Engineer: The target is the core-binding domain of the integrase from Shigella phage Sf6.

Target sequence: NSFSAIYKEWYDHKKQVWSVGYATELAKMFDDDILPIIGGLEIQDIEPMQLLEVIRRFEDRGAMERANKARRRCGEVFRYAI

Starting nanobody, numbered sequentially: EVQLVESGGGTVQPGGSLRLSCEVSGTTVSSSFGGWDRQAPGKQRELVATINIIGRTNYADSVKGRFAISRDKDKNTVYLEMNNLKPEDTAVYYCDVLAKPVGGPLFEESWGQGTQVTVSS

Modelled complex:
């Protein structure tokens, strides 16, 4: 399964416990900054440098908290794929 | 399986220094995203420092200039150097690693059990 497919299943499962505002902001982060880079890749084929490309976009803009959020939430998506 | 063991905590006086160690097994630290969080009693867990795959570091404002995250490829260990410690730095410190385990294809987020740092005044 692609990263995008796993993300969608995870998001639909998790959004039930989040506020609408938080869930919307998280989806925007994935749609804008994460899925364009890794969403189409098979989740088992994603390599460290591809994930770095995602995280670096946030770091380059000085957004440490968003970079960490992106890393942590991607980690959750990977865990959901197990 | 990726496993993390923190050490190096303890009690120090204000202005003191400690170095926390996080020994990593099941993956290599040079291909991982590393970090440290902390949690003080009655408070939410907060981010302290991160180090990305190519060695770029980031710090919470409250520790910037006082703490330094690093890693040692030969010892497969992530460090947190803590200088000029203050009572408000008292917390349990947790390391984390996001990496692919040896023998597995999927990234895995792993956390240590934590090490106590106490800065008494």
């Amino acid at each position: 399964n692609s990263f995008s497919a796993i993300y969608k299943e995870w998001y639909d499962h998790k959004k039930q416990v989040w506020s609408v505002g938080y869930a919307t902001e998280l989806a925007k982060m994935f749609d804008d900054d994460i899925l364009p880079i890794i969403g189409g890749l098979e989740i088992q084929d994603i390599e460290p440098m591809q994930l770095l490309e995602v995280i670096r976009r946030f770091e380059d803009r000085g957004a440490m908290e968003r970079a960490n959020k992106a890393r942590r939430r991607c980690g959750e998506v990977f865990r959901y794929a197990i | 399986e990726v496993q993390l063991v923190e050490s190096g905590g303890g009690t120090v006086q204000p202005g003191g220094s400690l170095r926390l160690s996080c020994e990593v097994s099941g993956t290599t630290v040079s291909s991982s995203f590393g970090g440290w969080d902390r949690q003080a009693p009655g408070k939410q867990r907060e981010l302290v420092a991160t180090i990305n795959i190519i060695g770029r570091t980031n710090y919470a404002d409250s520790v910037k200039g006082r703490f330094a995250i690093s890693r040692d490829k030969d010892k497969n260990t992530v460090y947190l150097e803590m200088n000029n410690l203050k009572p408000e730095d008292t917390a349990v410190y947790y390391c984390d690693v996001l990496a692919k385990p040896v023998g597995g294809p999927l990234f895995e987020e792993s956390w240590g059990q934590g090490t106590q740092v106490t800065v008494s005044s």

Analyst: All structures and binding changes here are computed predictions, not measurements.

Engineer: Does tyrosine in place of Ile51 strengthen the binder's hold on the target?

Analyst: Yes, it strengthens predicted binding and becomes the baseline. Neither side chain at this CDR2 position keeps steady contact with the target, so the contacts don't explain the gain.

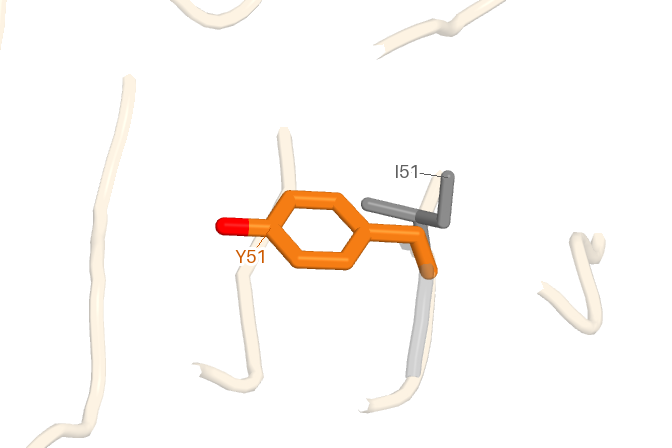
Tyrosine in place of Ile51, with the old side chain gray and the new orange; target residues, blue in close-ups, are too distant to appear. Each close-up shows one of several predicted models, with close polar atoms joined by dashes; the description keeps to bonds found in a majority of the models.

Engineer: With leucine in place of Ile53 and valine in place of Lys100, does the binder retain less affinity?

Analyst: No, predicted affinity is about the same, and the baseline stays. Leucine in CDR2 covers the target's Pro48, Met49 and Leu52, as isoleucine does. Valine in CDR3 gives up a salt bridge to target Glu47 and a hydrogen bond to the Ile46 backbone, which suggests those links are dispensable.

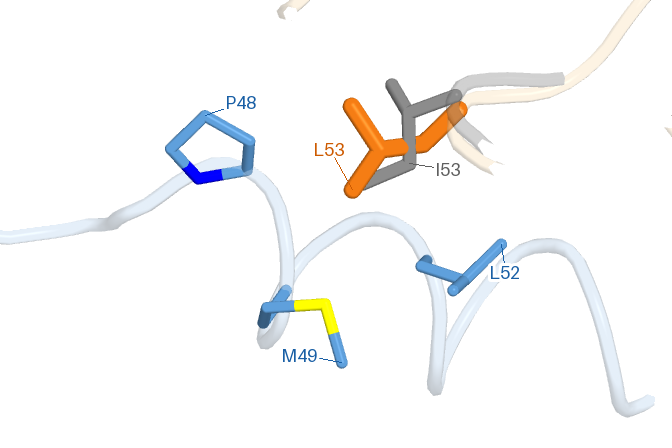
Leucine in place of Ile53, beside target Pro48, Met49 and Leu52.

Engineer: Evaluate aspartate in place of Gly34, threonine in place of Lys100 and serine in place of Glu109: better, worse or equivalent?

Analyst: A far worse binder, as modelled, with no reliable placement on the target. In the baseline, Gly34 grazes target Arg71, while Lys100 and Glu109 pair with target Glu47 and Arg71. The new contacts are unknown, and no single substitution can be blamed.

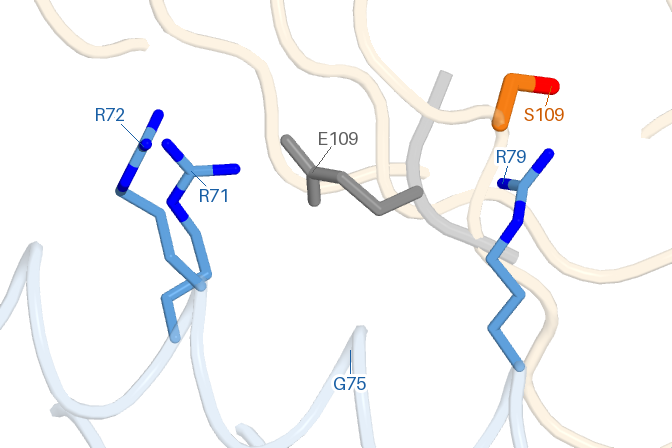
Serine in place of Glu109, with target Arg71, Arg72, Gly75 and Arg79.

Engineer: Does leucine in place of Gly34 enhance binding?

Analyst: No, it reduces predicted binding. Like glycine, leucine at this CDR1 position only brushes target Arg71, and the binder's Phe33 stops packing against that arginine, although new backbone hydrogen bonds form. A side chain here may disturb its neighbours' fit.

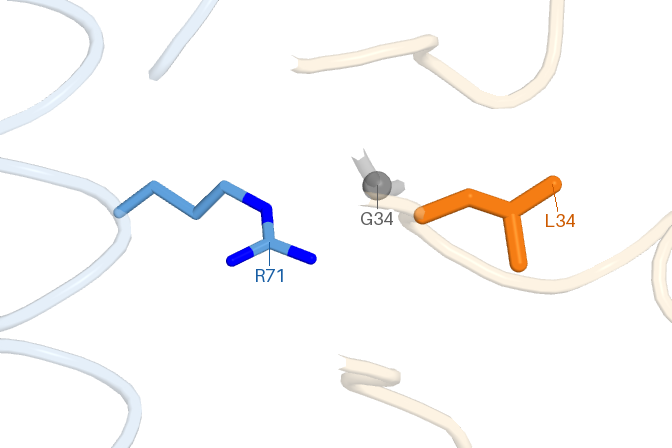
Leucine in place of Gly34, near target Arg71.

Engineer: Do tyrosine in place of Phe33 and methionines in place of Leu106 and Glu109 strengthen the hold?

Analyst: No, predicted binding gets weaker. Tyr33 keeps the ring's contacts and adds hydrogen bonds to the target backbone, while Met106 extends to target Phe78 and Ala81. Met109 rests on target Arg72 and Gly75 but loses the Arg71 salt bridge. That loss may outweigh the additions, though the effects aren't separable.

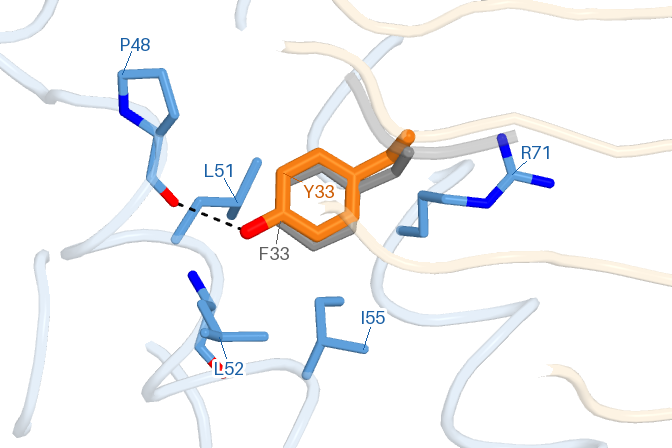
Tyrosine in place of Phe33, among target Pro48, Leu51, Leu52, Ile55 and Arg71.

Engineer: Does the candidate with glycine in place of Ile54 retain less affinity?

Analyst: No, it is expected to retain about the same, and the baseline keeps isoleucine. Ile54 in CDR2 leans on target Leu52, which glycine hardly reaches, so that contact seems to contribute little.

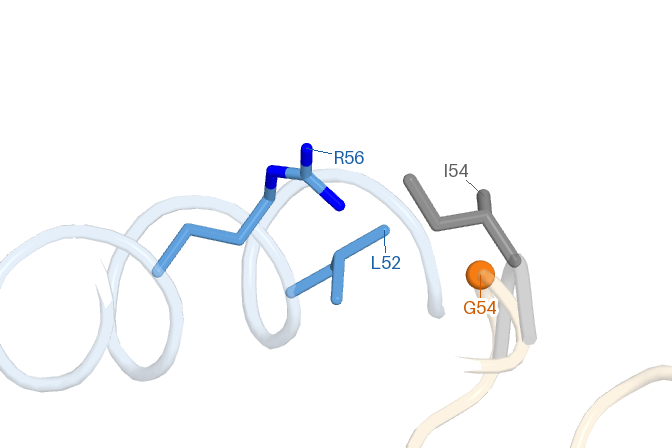
Glycine in place of Ile54, near target Leu52 and Arg56.

Engineer: How do tyrosine in place of Asn58 and leucine in place of Phe107 rate: better, worse or equivalent?

Analyst: Better in the prediction, and both join the baseline. Asn58 touches only target Met64, whereas tyrosine also reaches Glu65 and Asn68 and hydrogen bonds to Glu65. Leu107 leaves target Glu47 but still covers the hydrophobic patch of Ile46, Pro48, Leu51 and Phe78. Either substitution could supply the gain.

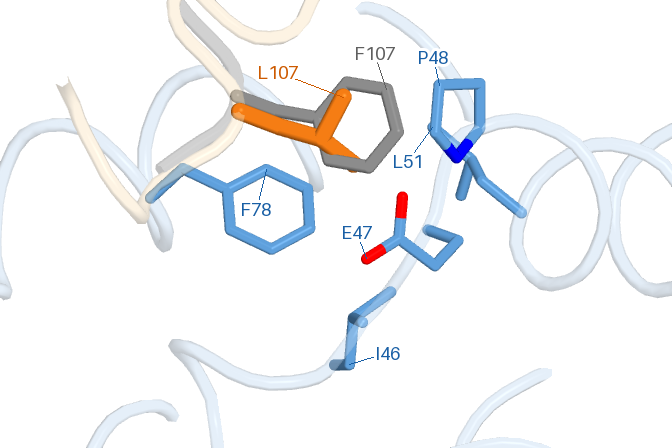
Leucine in place of Phe107, with target Ile46, Glu47, Pro48, Leu51 and Phe78.

Engineer: Does glutamine in place of Leu98 enhance binding?

Analyst: No, it reduces computed binding. Leu98 in CDR3 lies against target Leu51 and Arg71, and glutamine trades that packing for a hydrogen bond to Arg71. A polar group must shed water to enter an interface, and this bond probably doesn't repay the cost.

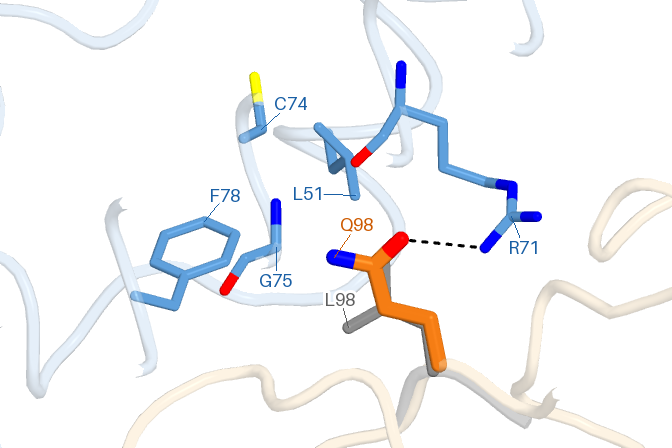
Glutamine in place of Leu98, near target Leu51, Arg71 and Phe78.

Engineer: Do tyrosines in place of Phe33 and Thr50, with leucine in place of Tyr58, strengthen the hold?

Analyst: No, modelled binding gets much weaker. Tyr33 again bonds to the target backbone. Tyr50 bonds to target Glu59 where threonine bonds to Asn68, and Leu58 keeps target Met64 but leaves Glu65 and Asn68. Both CDR2 positions thus release Asn68, a plausible but unisolated cause.

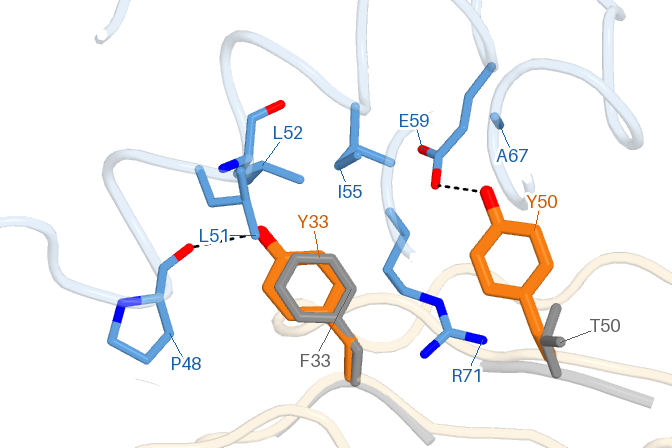
Tyrosines in place of Phe33 and Thr50, with target Pro48, Leu52, Glu59 and Arg71.

Engineer: With arginine in place of Leu107, does the binder retain less affinity?

Analyst: Yes, it is predicted to retain far less. Arginine abandons leucine's hydrophobic patch, touches target Ile82 and brings its positive charge near target Arg79, and the binder shifts position. Lost nonpolar packing and charge repulsion probably both contribute.

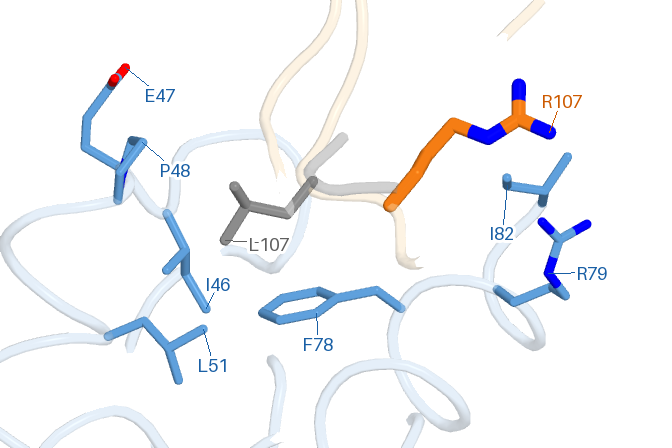
Arginine in place of Leu107, with target Pro48, Leu51, Phe78, Arg79 and Ile82.

Engineer: Evaluate asparagines in place of Thr50 and Ser110, with valine in place of Leu106: better, worse or equivalent?

Analyst: A better binder, as computed, and all three enter the baseline. Asn50 keeps the hydrogen bond to target Asn68 and adds packing against Arg71. Val106 keeps target Gln44 and exchanges Ile43, Ala81 and Ile82 for Phe78. Position 110 has no lasting contact either way. The binder's Tyr51 gains a backbone hydrogen bond with target Arg71, while Asp96 and Glu109 lose their salt bridges to it. Credit belongs to the set.

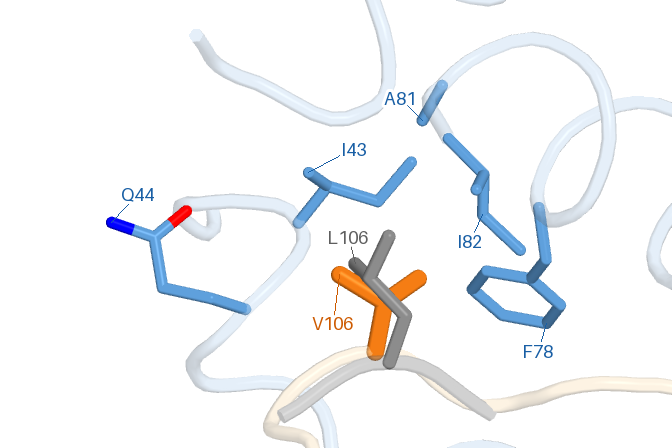
Valine in place of Leu106, with target Ile43, Gln44, Phe78, Ala81 and Ile82.

Engineer: Does tryptophan in place of Ile53 enhance binding?

Analyst: No, it sharply reduces predicted binding. Tryptophan meets the same target residues, Pro48, Met49 and Leu52, but the binder's Phe33 loses target Ile55 and Asn50 loses target Arg71. Since leucine appears tolerated here, the bulky ring may be pushing nearby contacts out of place.

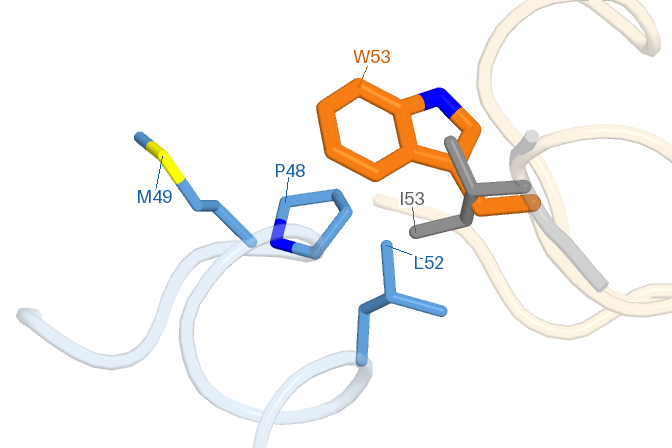
Tryptophan in place of Ile53, beside target Pro48, Met49 and Leu52.

Engineer: Do aspartate in place of Asn50, glutamate in place of Ile53 and phenylalanine in place of Lys100 strengthen the hold?

Analyst: No, predicted binding gets far weaker, and no trustworthy bound arrangement emerges. The substitutions remove the lysine that pairs with target Glu47 and put acids where the baseline meets target Asn68 and the nonpolar surface around Met49. Charge on that surface could be costly, but the cause is uncertain.

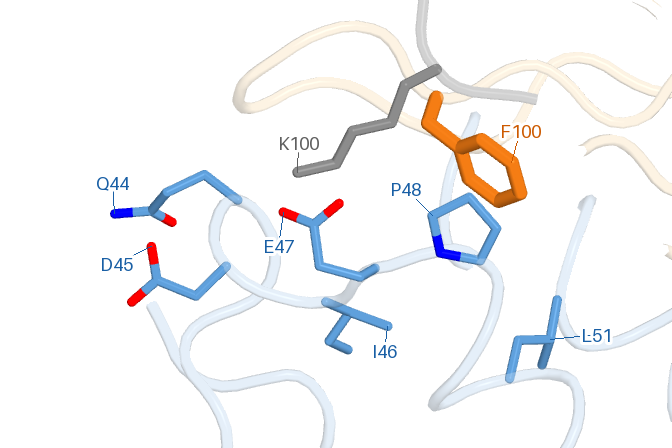
Phenylalanine in place of Lys100, overlaid on the baseline's pose, near target Gln44, Ile46 and Glu47.

Engineer: Does the candidate with arginine in place of Ile54 retain less affinity?

Analyst: No, its computed affinity is about the same, so the baseline stands. Arginine gives up packing on target Leu52 and sits near the target's similarly charged Arg56. As with glycine, the position looks forgiving.

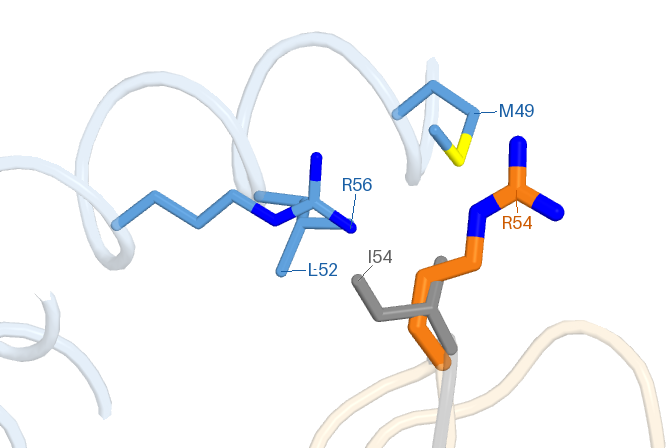
Arginine in place of Ile54, near target Met49, Leu52 and Arg56.

Engineer: Take isoleucine in place of Gly34, methionine in place of Asn50 and serine in place of Pro105: better, worse or equivalent?

Analyst: Far worse, by prediction. Ile34 lacks glycine's backbone hydrogen bond to target Arg71. Met50 still touches that arginine but loses the bond to target Asn68, and Ser105 only skims target Gln44, where proline sits closely. The lost hydrogen bonds may matter, though no substitution is isolated.

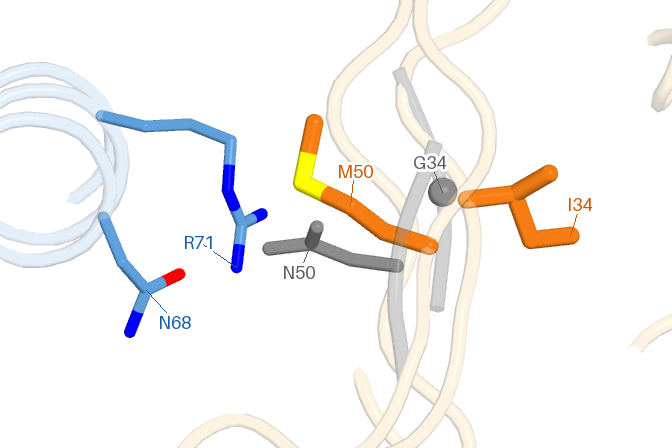
Methionine in place of Asn50 and isoleucine in place of Gly34, with target Asn68 and Arg71.

Engineer: Do methionine in place of Asn52 and phenylalanine in place of Tyr58 enhance binding?

Analyst: No, they reduce modelled binding. Met52 keeps target Leu52 and adds Ile55 but loses asparagine's hydrogen bond to Glu59. The ring at 58 moves from target Met64 to Asn68, and the binder's Arg56 loses its salt bridge to target Asp60. This acidic edge may prefer polar partners.

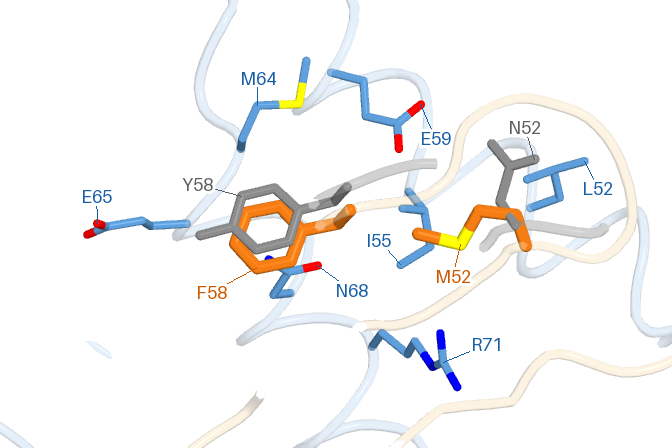
Methionine in place of Asn52 and phenylalanine in place of Tyr58, with target Leu52, Ile55, Glu59, Met64 and Asn68.

Engineer: Do arginine in place of Ile54 and phenylalanine in place of Leu107 strengthen the hold?

Analyst: No, predicted binding stays roughly where it is, and neither is kept. Arg54 maintains contact with target Leu52 while approaching target Arg56. Phe107 covers target Pro48, Leu51 and Phe78 as leucine does, adding Ile46 and Glu47. Either hydrophobic side chain appears to suit that patch.

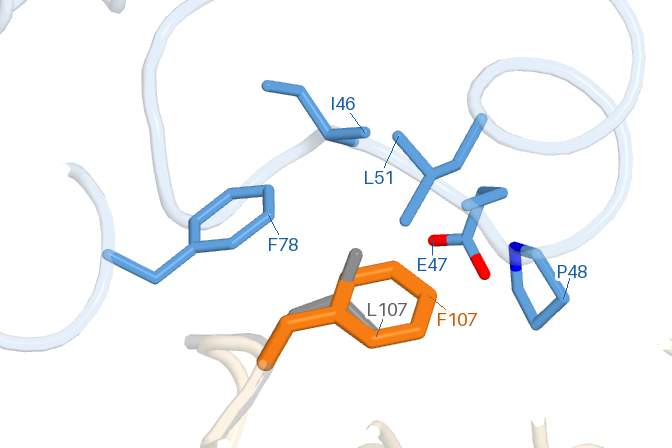
Phenylalanine in place of Leu107, with target Ile46, Glu47, Pro48, Leu51 and Phe78.

Engineer: Which design comes out best overall?

Analyst: The one carrying Asn50, Tyr51, Tyr58, Val106, Leu107 and Asn110. It is predicted to bind far better than the start, with a confidently modelled interface.

Final sequence: EVQLVESGGGTVQPGGSLRLSCEVSGTTVSSSFGGWDRQAPGKQRELVANYNIIGRTYYADSVKGRFAISRDKDKNTVYLEMNNLKPEDTAVYYCDVLAKPVGGPVLEENWGQGTQVTVSS

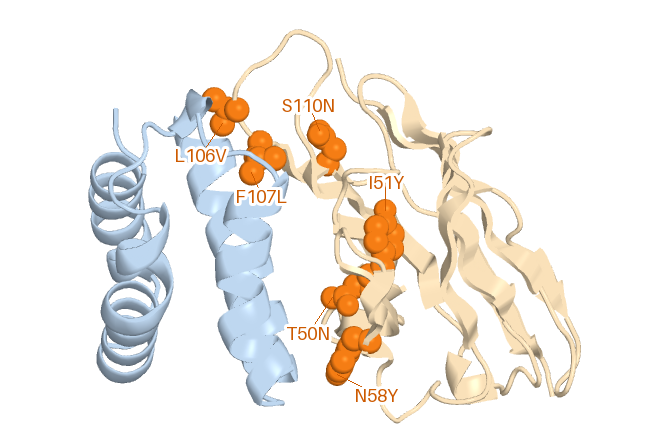
The final complex, with the target pale blue, the binder pale orange and side chains that differ from the start as orange spheres.

Engineer: What does this target want from a binder?

Analyst: The predictions favor nonpolar side chains over the target's Pro48, Met49, Leu51, Leu52, Ile55 and Phe78. The binder supplies Phe33, Leu98, a medium aliphatic residue at 53, and leucine or phenylalanine at 107, flanked by Val106.

Around that core, they favor polar partners: Asn50 for target Asn68, Asn52 and the binder's Arg56 for target Glu59 and Asp60, and the Gly34 backbone for target Arg71. Asp37 and Glu109 pair with target Arg72, though neither is tested alone. Tyr58, against target Met64, arrives in a favorable pair, and Tyr51 helps for unclear reasons. Position 54 is permissive, and Lys100 seems replaceable.

They disfavor glutamine at 98, arginine at 107, tryptophan at 53 and leucine at 34, and every other candidate replacing Gly34 also fares worse. Extra hydrogen bonds alone don't assure better predicted binding, as Gln98 and both candidates containing Tyr33 show.